Reshaping a nanobody against a Rubritalea acyl-CoA thioester hydrolase

The starting design was a 114-residue nanobody with no reliably predicted position on its target, an acyl-CoA thioester hydrolase from Rubritalea (possibly a single domain of it). The structures and binding effects described here, however plausible, were computed and not measured.

Target sequence: MKEFPVYERRVQFCDTDMARIVHFSKVLCMVEEAEHALLHDIGVPAVDRDGGFPKVHVEIDYRSPLRYRDIAAIQFRLLEVGSKSLSYGFRIYVGERLAAEGRITTVLIDMEGKSRVISDEWRQTLSEYVADWEDVGQLGA

Starting nanobody: QVQLVESGGGLVQAGGSLRLSCAASGSNIGLFRSGWYRQAPGKQRELVAAIYRLSNPKYADSVKGRFTLSRDNAKNTVYLQMNSLKPEDTAVYYCNVQRLKNYWGQGTQVTVSS

Backbone model:
């Protein structure tokens, strides 16, 4: 049984809309929860007093709906550590059913919003976690 | 760094019980998937039991009803209660925590004599 690291998140009523499914934008909020939980746990905070990692690119395919009380299993992988950027892949499952998949890219900025280079310390930490995108693309199969 | 310290292995007669413990540091064990794998001589490592943040634990078919996986978040520790042990359960048992990559304990030997 192949299982990749996941962040589990129960769908709340406030995530849903009149179609009785999770609003498309709330899916991205769930992905951000996973991103921040993993970064915080490894000591690379997504936001601190010196700046943060805002998203600059998002790709997402919605494969099937997420519904109230589903447990969203968010598989989230660091794919690349650039000079100033981080690229991630994600897949969201409910059980074995693929609900969504995609990629995000963030850029490190200072308090004035200017991009800056990721420190050698953070680069060393982050590089231990770089994963093959092919592994993320086949999660849950 | 994530570190996993395993304990509780040993020699036991068939039908007996053991409780394995895995104390984690450097990661909140309650946020991510964790569990136990085992590897018998000449065999591939196989999943024994996995525990999740919200989902019910999963068990290998060969251990269902005999093994119980639990977690104490306050102690950052995962436990595997192994009852009704059989010689076929003899293996090295490894604790595993999954974050952005897999972390493994050193392994603890479980030997079940017939």
């Amino acid at each position: 049984m192949k299982e990749f690291p996941v962040y589990e998140r129960r769908v709340q009523f406030c995530d849903t809309d009149m179609a009785r499914i999770v609003h498309f934008s709330k899916v991205l909020c769930m992905v951000e929860e996973a991103e921040h939980a993993l970064l915080h746990d490894i000591g690379v905070p997504a936001v601190d007093r010196d700046g943060g990692f805002p998203k600059v690119h998002v790709e997402i395919d919605y494969r099937s709906p997420l519904r109230y009380r589903d447990i969203a299993a968010i598989q989230f992988r660091l794919l690349e550590v650039g000079s100033k950027s981080l690229s991630y892949g994600f897949r969201i499952y409910v059980g074995e059913r693929l609900a969504a998949e995609g990629r995000i890219t963030t850029v490190l900025i200072d308090m004035e919003g200017k991009s800056r280079v990721i420190s050698d310390e953070w680069r060393q930490t982050l590089s231990e976690y770089v994963a093959d995108w092919e592994d993320v693309g086949q999660l849950g199969a | 760094q994530v570190q996993l310290v395993e304990s509780g292995g040993g020699l036991v007669q068939a039908g007996g019980s053991l409780r394995l413990s895995c104390a984690a540091s450097g990661s909140n064990i309650g946020l991510f998937r964790s569990g136990w794998y085992r590897q018998a001589p000449g065999k591939q490592r196989e999943l024994v039991a996995a525990i999740y943040r919200l989902s019910n634990p999963k068990y290998a078919d060969s251990v269902k009803g005999r093994f119980t996986l639990s977690r104490d978040n306050a102690k950052n520790t995962v436990y595997l209660q192994m009852n009704s042990l059989k010689p076929e359960d003899t293996a090295v048992y490894y604790c595993n925590v999954q974050r952005l990559k897999n972390y493994w304990g050193q392994g603890t030997q479980v030997t079940v004599s017939s």

Numbering runs sequentially along each chain and follows no antibody scheme. Every edit was to the nanobody, and each trial was built on and compared with the incumbent, the best design so far.

Trial 1 made F32Y in CDR1. With this edit, the binder was predicted to bind less tightly. It added a hydroxyl to an aromatic ring, but neither version had a settled pose, so no contact could explain the decline.

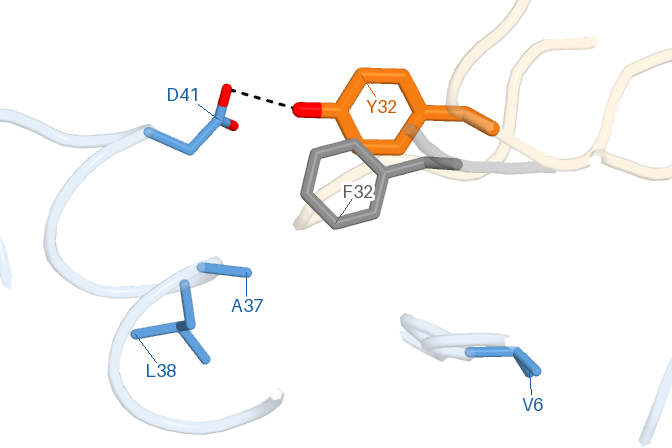
F32Y near target V6, A37, L38 and D41, with the old side chain gray, the new one orange and target residues blue. Each close-up shows one of several predicted models, with close polar atoms joined by dashes; a bond that most other predictions lack is treated as absent in the text.

Trial 2 combined G26H, S27T and F32H in CDR1 with K101T in CDR3. The set appeared to compromise predicted binding. Placement remained uncertain, and the four effects could not be separated.

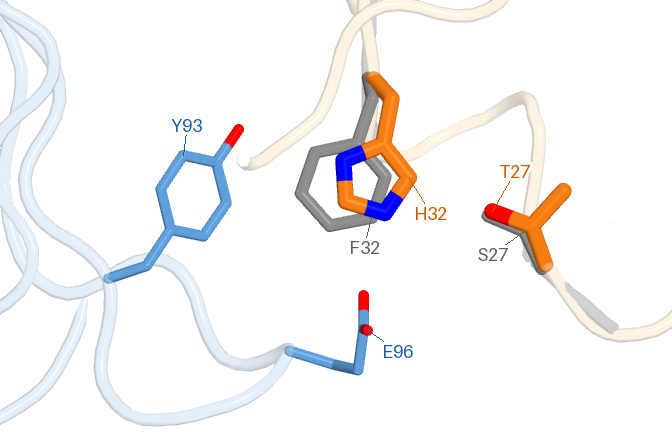
F32H and S27T near target Y93 and E96, with the old binder laid onto the new pose.

Trial 3 made L54Y in CDR2. The variant's predicted affinity decreased. Swapping an aliphatic side chain for a larger aromatic one left the binder without a dependable pose to interpret.

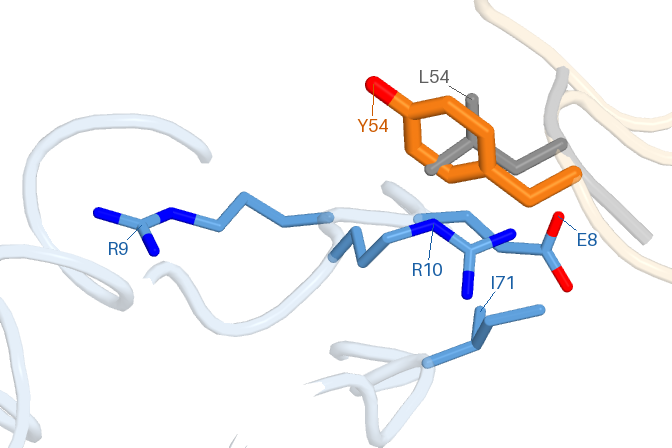
L54Y beside target E8, R9, R10 and I71.

Trial 4 made S55G, also in CDR2. With it, the binder was expected to hold the target less tightly. Glycine removes a hydroxyl and loosens the backbone, but with the pose still unresolved the cause was unknown.

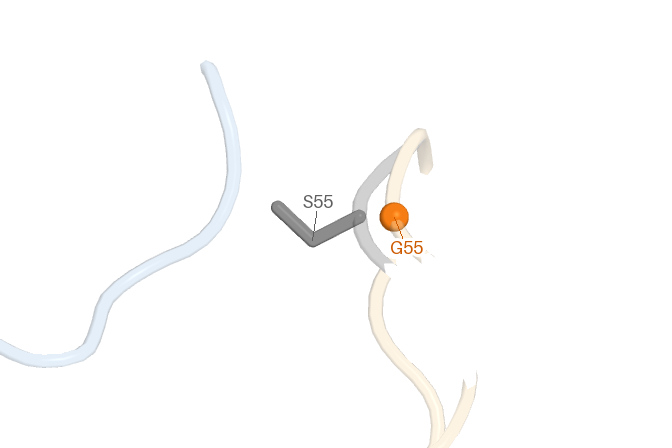
S55G, with the old binder laid onto the new pose and no target residue close enough to draw.

Trial 5 made L54I in CDR2. This appeared to boost predicted binding, and the variant became the incumbent. A credible pose emerged, with I54 lying against target E8, R9, R10 and I71 and forming a backbone hydrogen bond to E8. Those target residues belong to strands. Isoleucine branches next to the backbone and favors an extended conformation, so it may have suited this surface better than leucine or tyrosine.

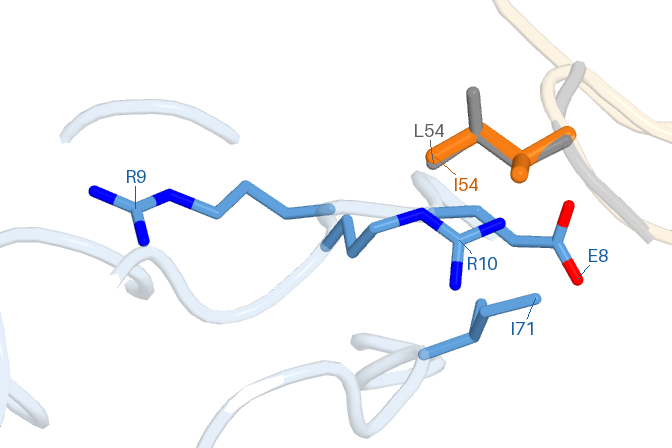
L54I beside target E8, R9, R10 and I71.

Trial 6 made R99T in CDR3. Predicted affinity increased, and the edit was kept. R99 had rested against target D41, formed a salt bridge with it and hydrogen-bonded to target Y129, whereas T99 only grazed target P5, L38 and D41. Elsewhere, binder R53 traded its backbone hydrogen bond to target E8 for a hydrogen bond to target Y7 and a salt bridge with target E33, and binder L100 reached target F76. The shorter side chain probably let its neighbors settle, showing that a salt bridge can be worth giving up.

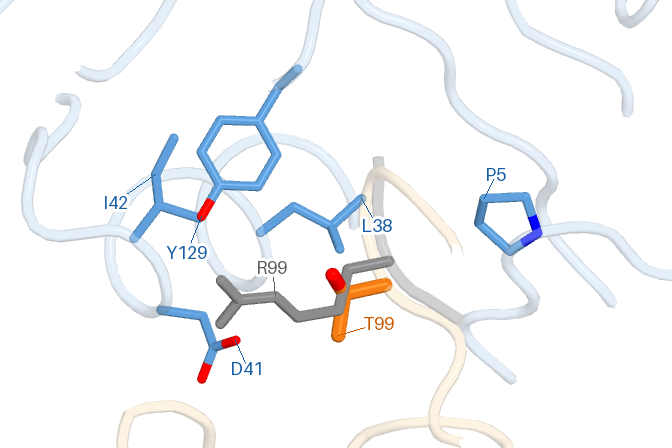
R99T among target P5, L38, D41, I42 and Y129.

Trial 7 made Y103H in CDR3. With histidine there, the modelled binder held the target about as tightly, and the incumbent stayed. Y103 had hydrogen-bonded to target Y129, which H103 merely brushed, suggesting that this bond contributed little.

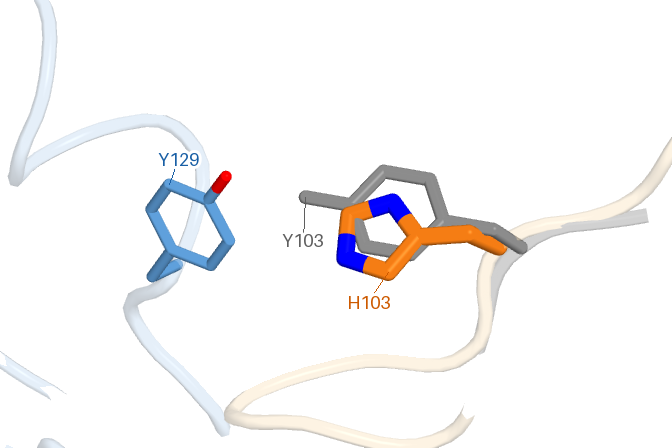
Y103H beside target Y129.

Trial 8 made Q98A in CDR3. The edit appeared to strengthen predicted binding and was carried forward with I54 and T99. Q98 had skimmed target E3, F4 and P5, and A98 was just as lightly in touch with F4 and V6. The contacts explained little, though shedding a flexible polar side chain with no firm partner may have eased the fit.

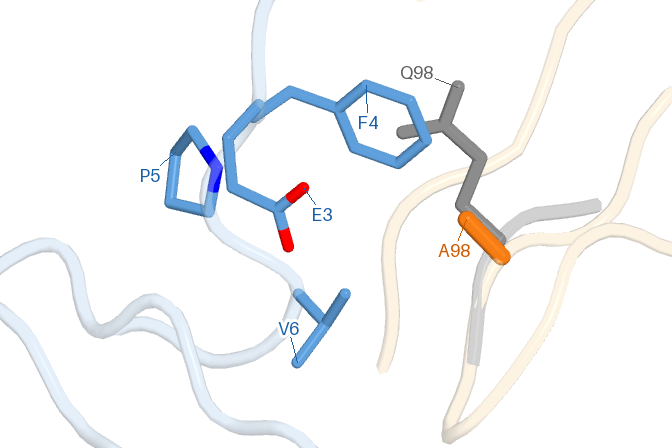
Q98A near target E3, F4, P5 and V6.

Trial 9 made S34T in CDR1. The variant's predicted affinity fell sharply. Neither serine nor threonine kept up any contact with the target, so the interface offered no direct explanation. The extra methyl group may have disturbed neighboring binder residues in this particular design.

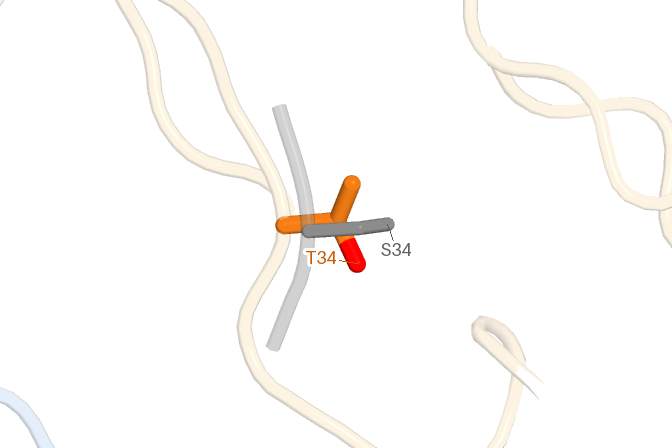
S34T, with no target residue close enough to draw.

Trial 10 made K101R in CDR3. With arginine, the binder was predicted to bind less tightly. K101 had formed a salt bridge with target E128 while leaning on target Y129, and R101 kept only the Y129 contact. The charge was unchanged, so the broader guanidinium group presumably fitted this part of the helix less well.

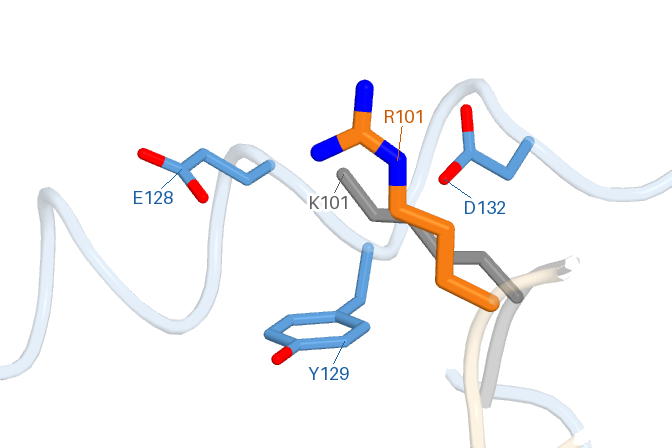
K101R near target E128, Y129 and D132.

Trial 11 combined Y52I and I54V in CDR2 with K101N and Y103H in CDR3. Together they appeared to compromise predicted binding severely, and the binder no longer had a reliable pose. In the incumbent, Y52 and I54 had met the target strand around E8, while K101 and Y103 had engaged the helix at target E128 and Y129. Altering both patches at once may have been too much, but no single edit could be blamed.

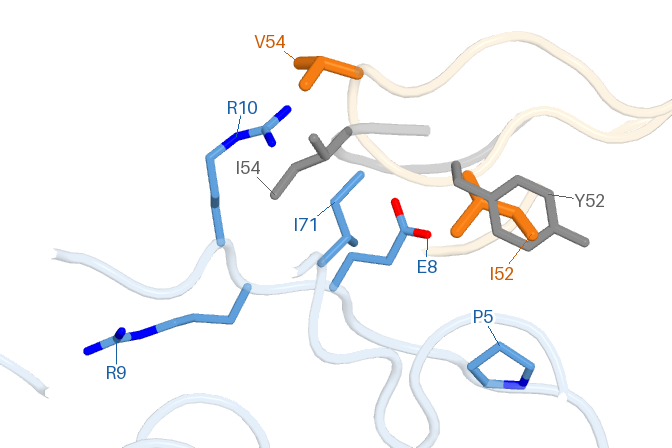
I54V and Y52I near target P5, E8, R9, R10 and I71, with the variant laid onto the earlier design's pose.

Trial 12 combined N28S in CDR1, I54L and S55G in CDR2, and T99G in CDR3. Predicted affinity dropped steeply, and the pose became uncertain. In the incumbent, N28 and T99 had made backbone hydrogen bonds to target D41 and R77 respectively, and both I54 and S55 had bonded to target E8. Restoring leucine undid the edit of trial 5, and two glycines could have loosened the loops, though these effects were not isolated.

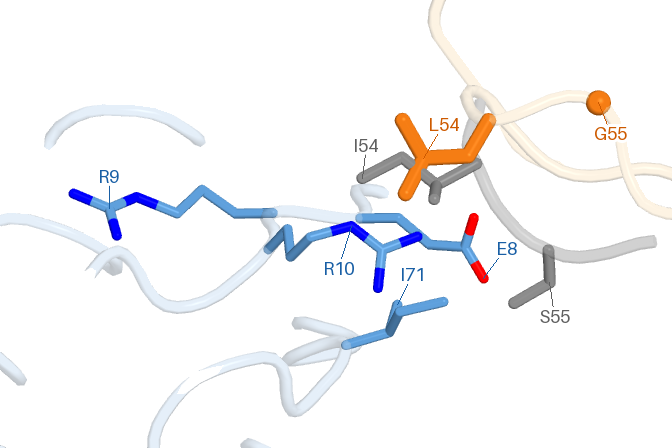
I54L and S55G beside target E8, R9, R10 and I71.

Trial 13 tried F32Y in CDR1 on the current incumbent. With it, the binder was predicted to bind far less tightly. F32 had nestled against target Y7, A37, L38 and D41. Y32 kept L38 and D41 and added a hydrogen bond to D41, but lost Y7 and A37, while binder R33 picked up target E3. The hydroxyl probably drew the ring out of a largely nonpolar seat, at a cost the new bond could not repay.

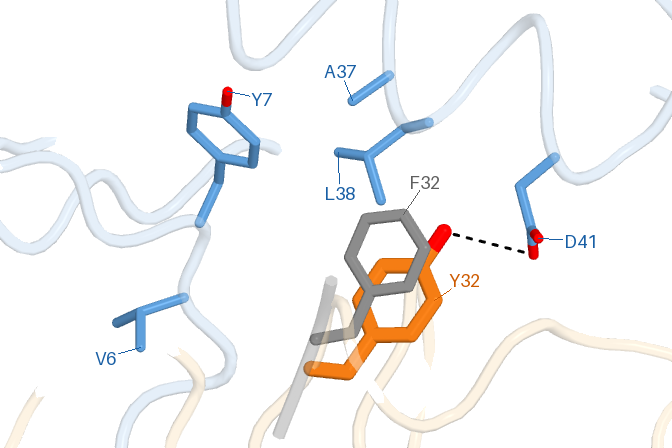
F32Y among target V6, Y7, A37, L38 and D41.

Trial 14 combined N28D and F32Y in CDR1, R53K in CDR2 and L100A in CDR3. The combination appeared to weaken predicted binding greatly, and the pose shifted. D28 lost the backbone hydrogen bond to target D41, perhaps through repulsion between the two acids, and Y32 engaged only D41. K53 had a backbone hydrogen bond to target E8 but lacked the hold R53 had on target Y7. A100 kept target Y129 but not L38 or F76. Binder S27 and Y103 also lost their hydrogen bonds to target D41 and Y129 respectively, although binder R33 gained a salt bridge with target E3. Reduced nonpolar contact was a likely contributor, but F32Y alone had already been costly, leaving the other edits' shares unknown.

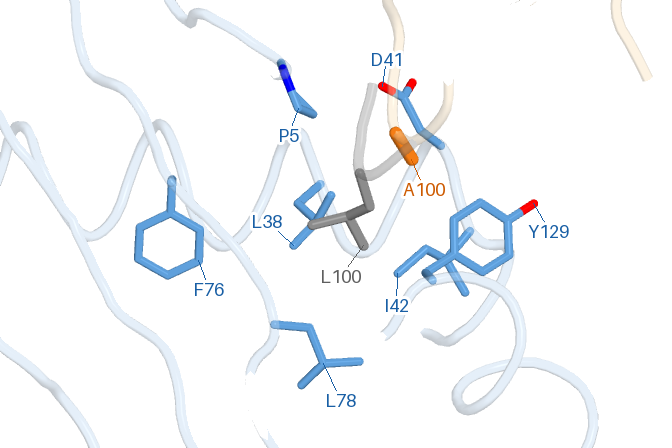
L100A among target P5, L38, D41, I42, F76, L78 and Y129.

Trial 15 combined N28T and S34T in CDR1, Y52G in CDR2 and Y103H in CDR3. The variant's predicted affinity increased, and all four edits entered the incumbent. T28 preserved the backbone hydrogen bond to target D41, and T34 still had no lasting target contact. G52 only brushed target E8, where Y52 had rested, and H103 lay against target Y129 without the former hydrogen bond. These contacts did not explain the gain. S34T alone had been very unfavorable, so its effect evidently depended on context; removing the bulky Y52 might have made room for it, but no variant tested that pair alone.

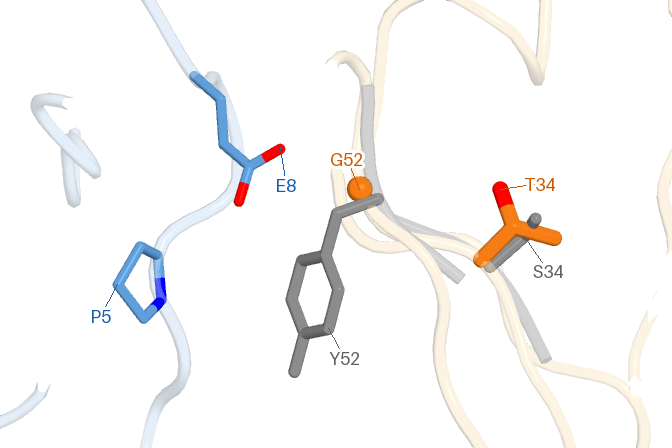
Y52G and S34T near target P5 and E8.

Trial 16 made L31I in CDR1. With this edit, the binder was expected to bind less tightly, and the incumbent stayed. L31 had only skirted target V6 and Y7, whereas I31 pressed against Y7. Closer contact did not help, possibly because branching near the backbone strained the loop beside binder F32.

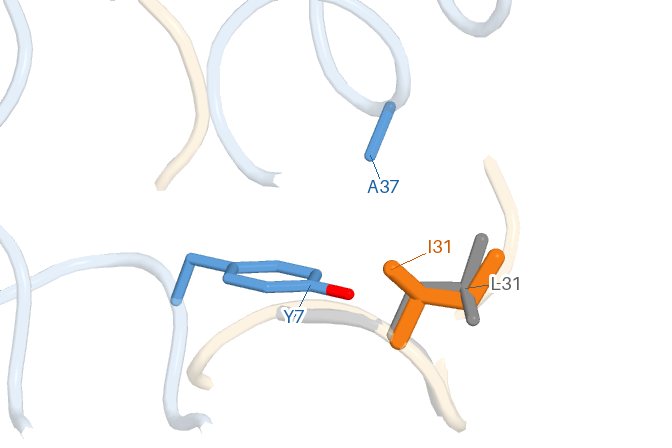
L31I near target Y7 and A37.

The best design overall came from trial 15 and carried N28T, S34T, Y52G, L54I, Q98A, R99T and Y103H. It had a confidently modelled interface and was predicted to bind far better than the start.

Final nanobody: QVQLVESGGGLVQAGGSLRLSCAASGSTIGLFRTGWYRQAPGKQRELVAAIGRISNPKYADSVKGRFTLSRDNAKNTVYLQMNSLKPEDTAVYYCNVATLKNHWGQGTQVTVSS

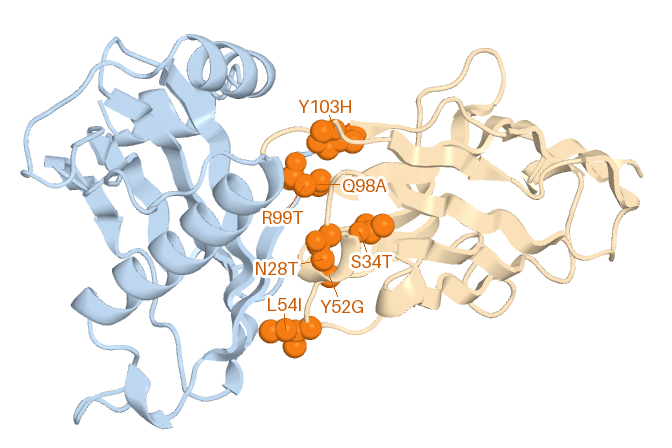
The final complex, with the target pale blue, the binder pale orange and side chains differing from the start shown as orange spheres.

The predictions favored a binder that spanned the target's first strand and nearby helices. Along the strand, binder R33 paired backbones with target V6 and rested on F4, R53 engaged Y7 and E8, and I54 and S55 bonded to E8. Position 54 favored isoleucine, covering target E8 to R10 and I71, over leucine or tyrosine. Position 32 favored a nonpolar phenyl ring against target Y7, A37, L38 and D41, with binder S27 and the backbone of T28 hydrogen-bonding to D41. Binder L100 supplied nonpolar bulk against target L38, F76, R77 and Y129, though its role was never tested alone. Lysine was preferred at 101, beside target E128 and Y129, and either tyrosine or histidine served at 103. Framework R45 and W104 rested on target M1.

The predictions also favored small side chains at binder positions 98 and 99. They argued against tyrosine at 32, arginine at 99 or 101, isoleucine at 31, and threonine at 34 without its accompanying edits. Above all, they discouraged trading a snug nonpolar fit for an extra polar bond.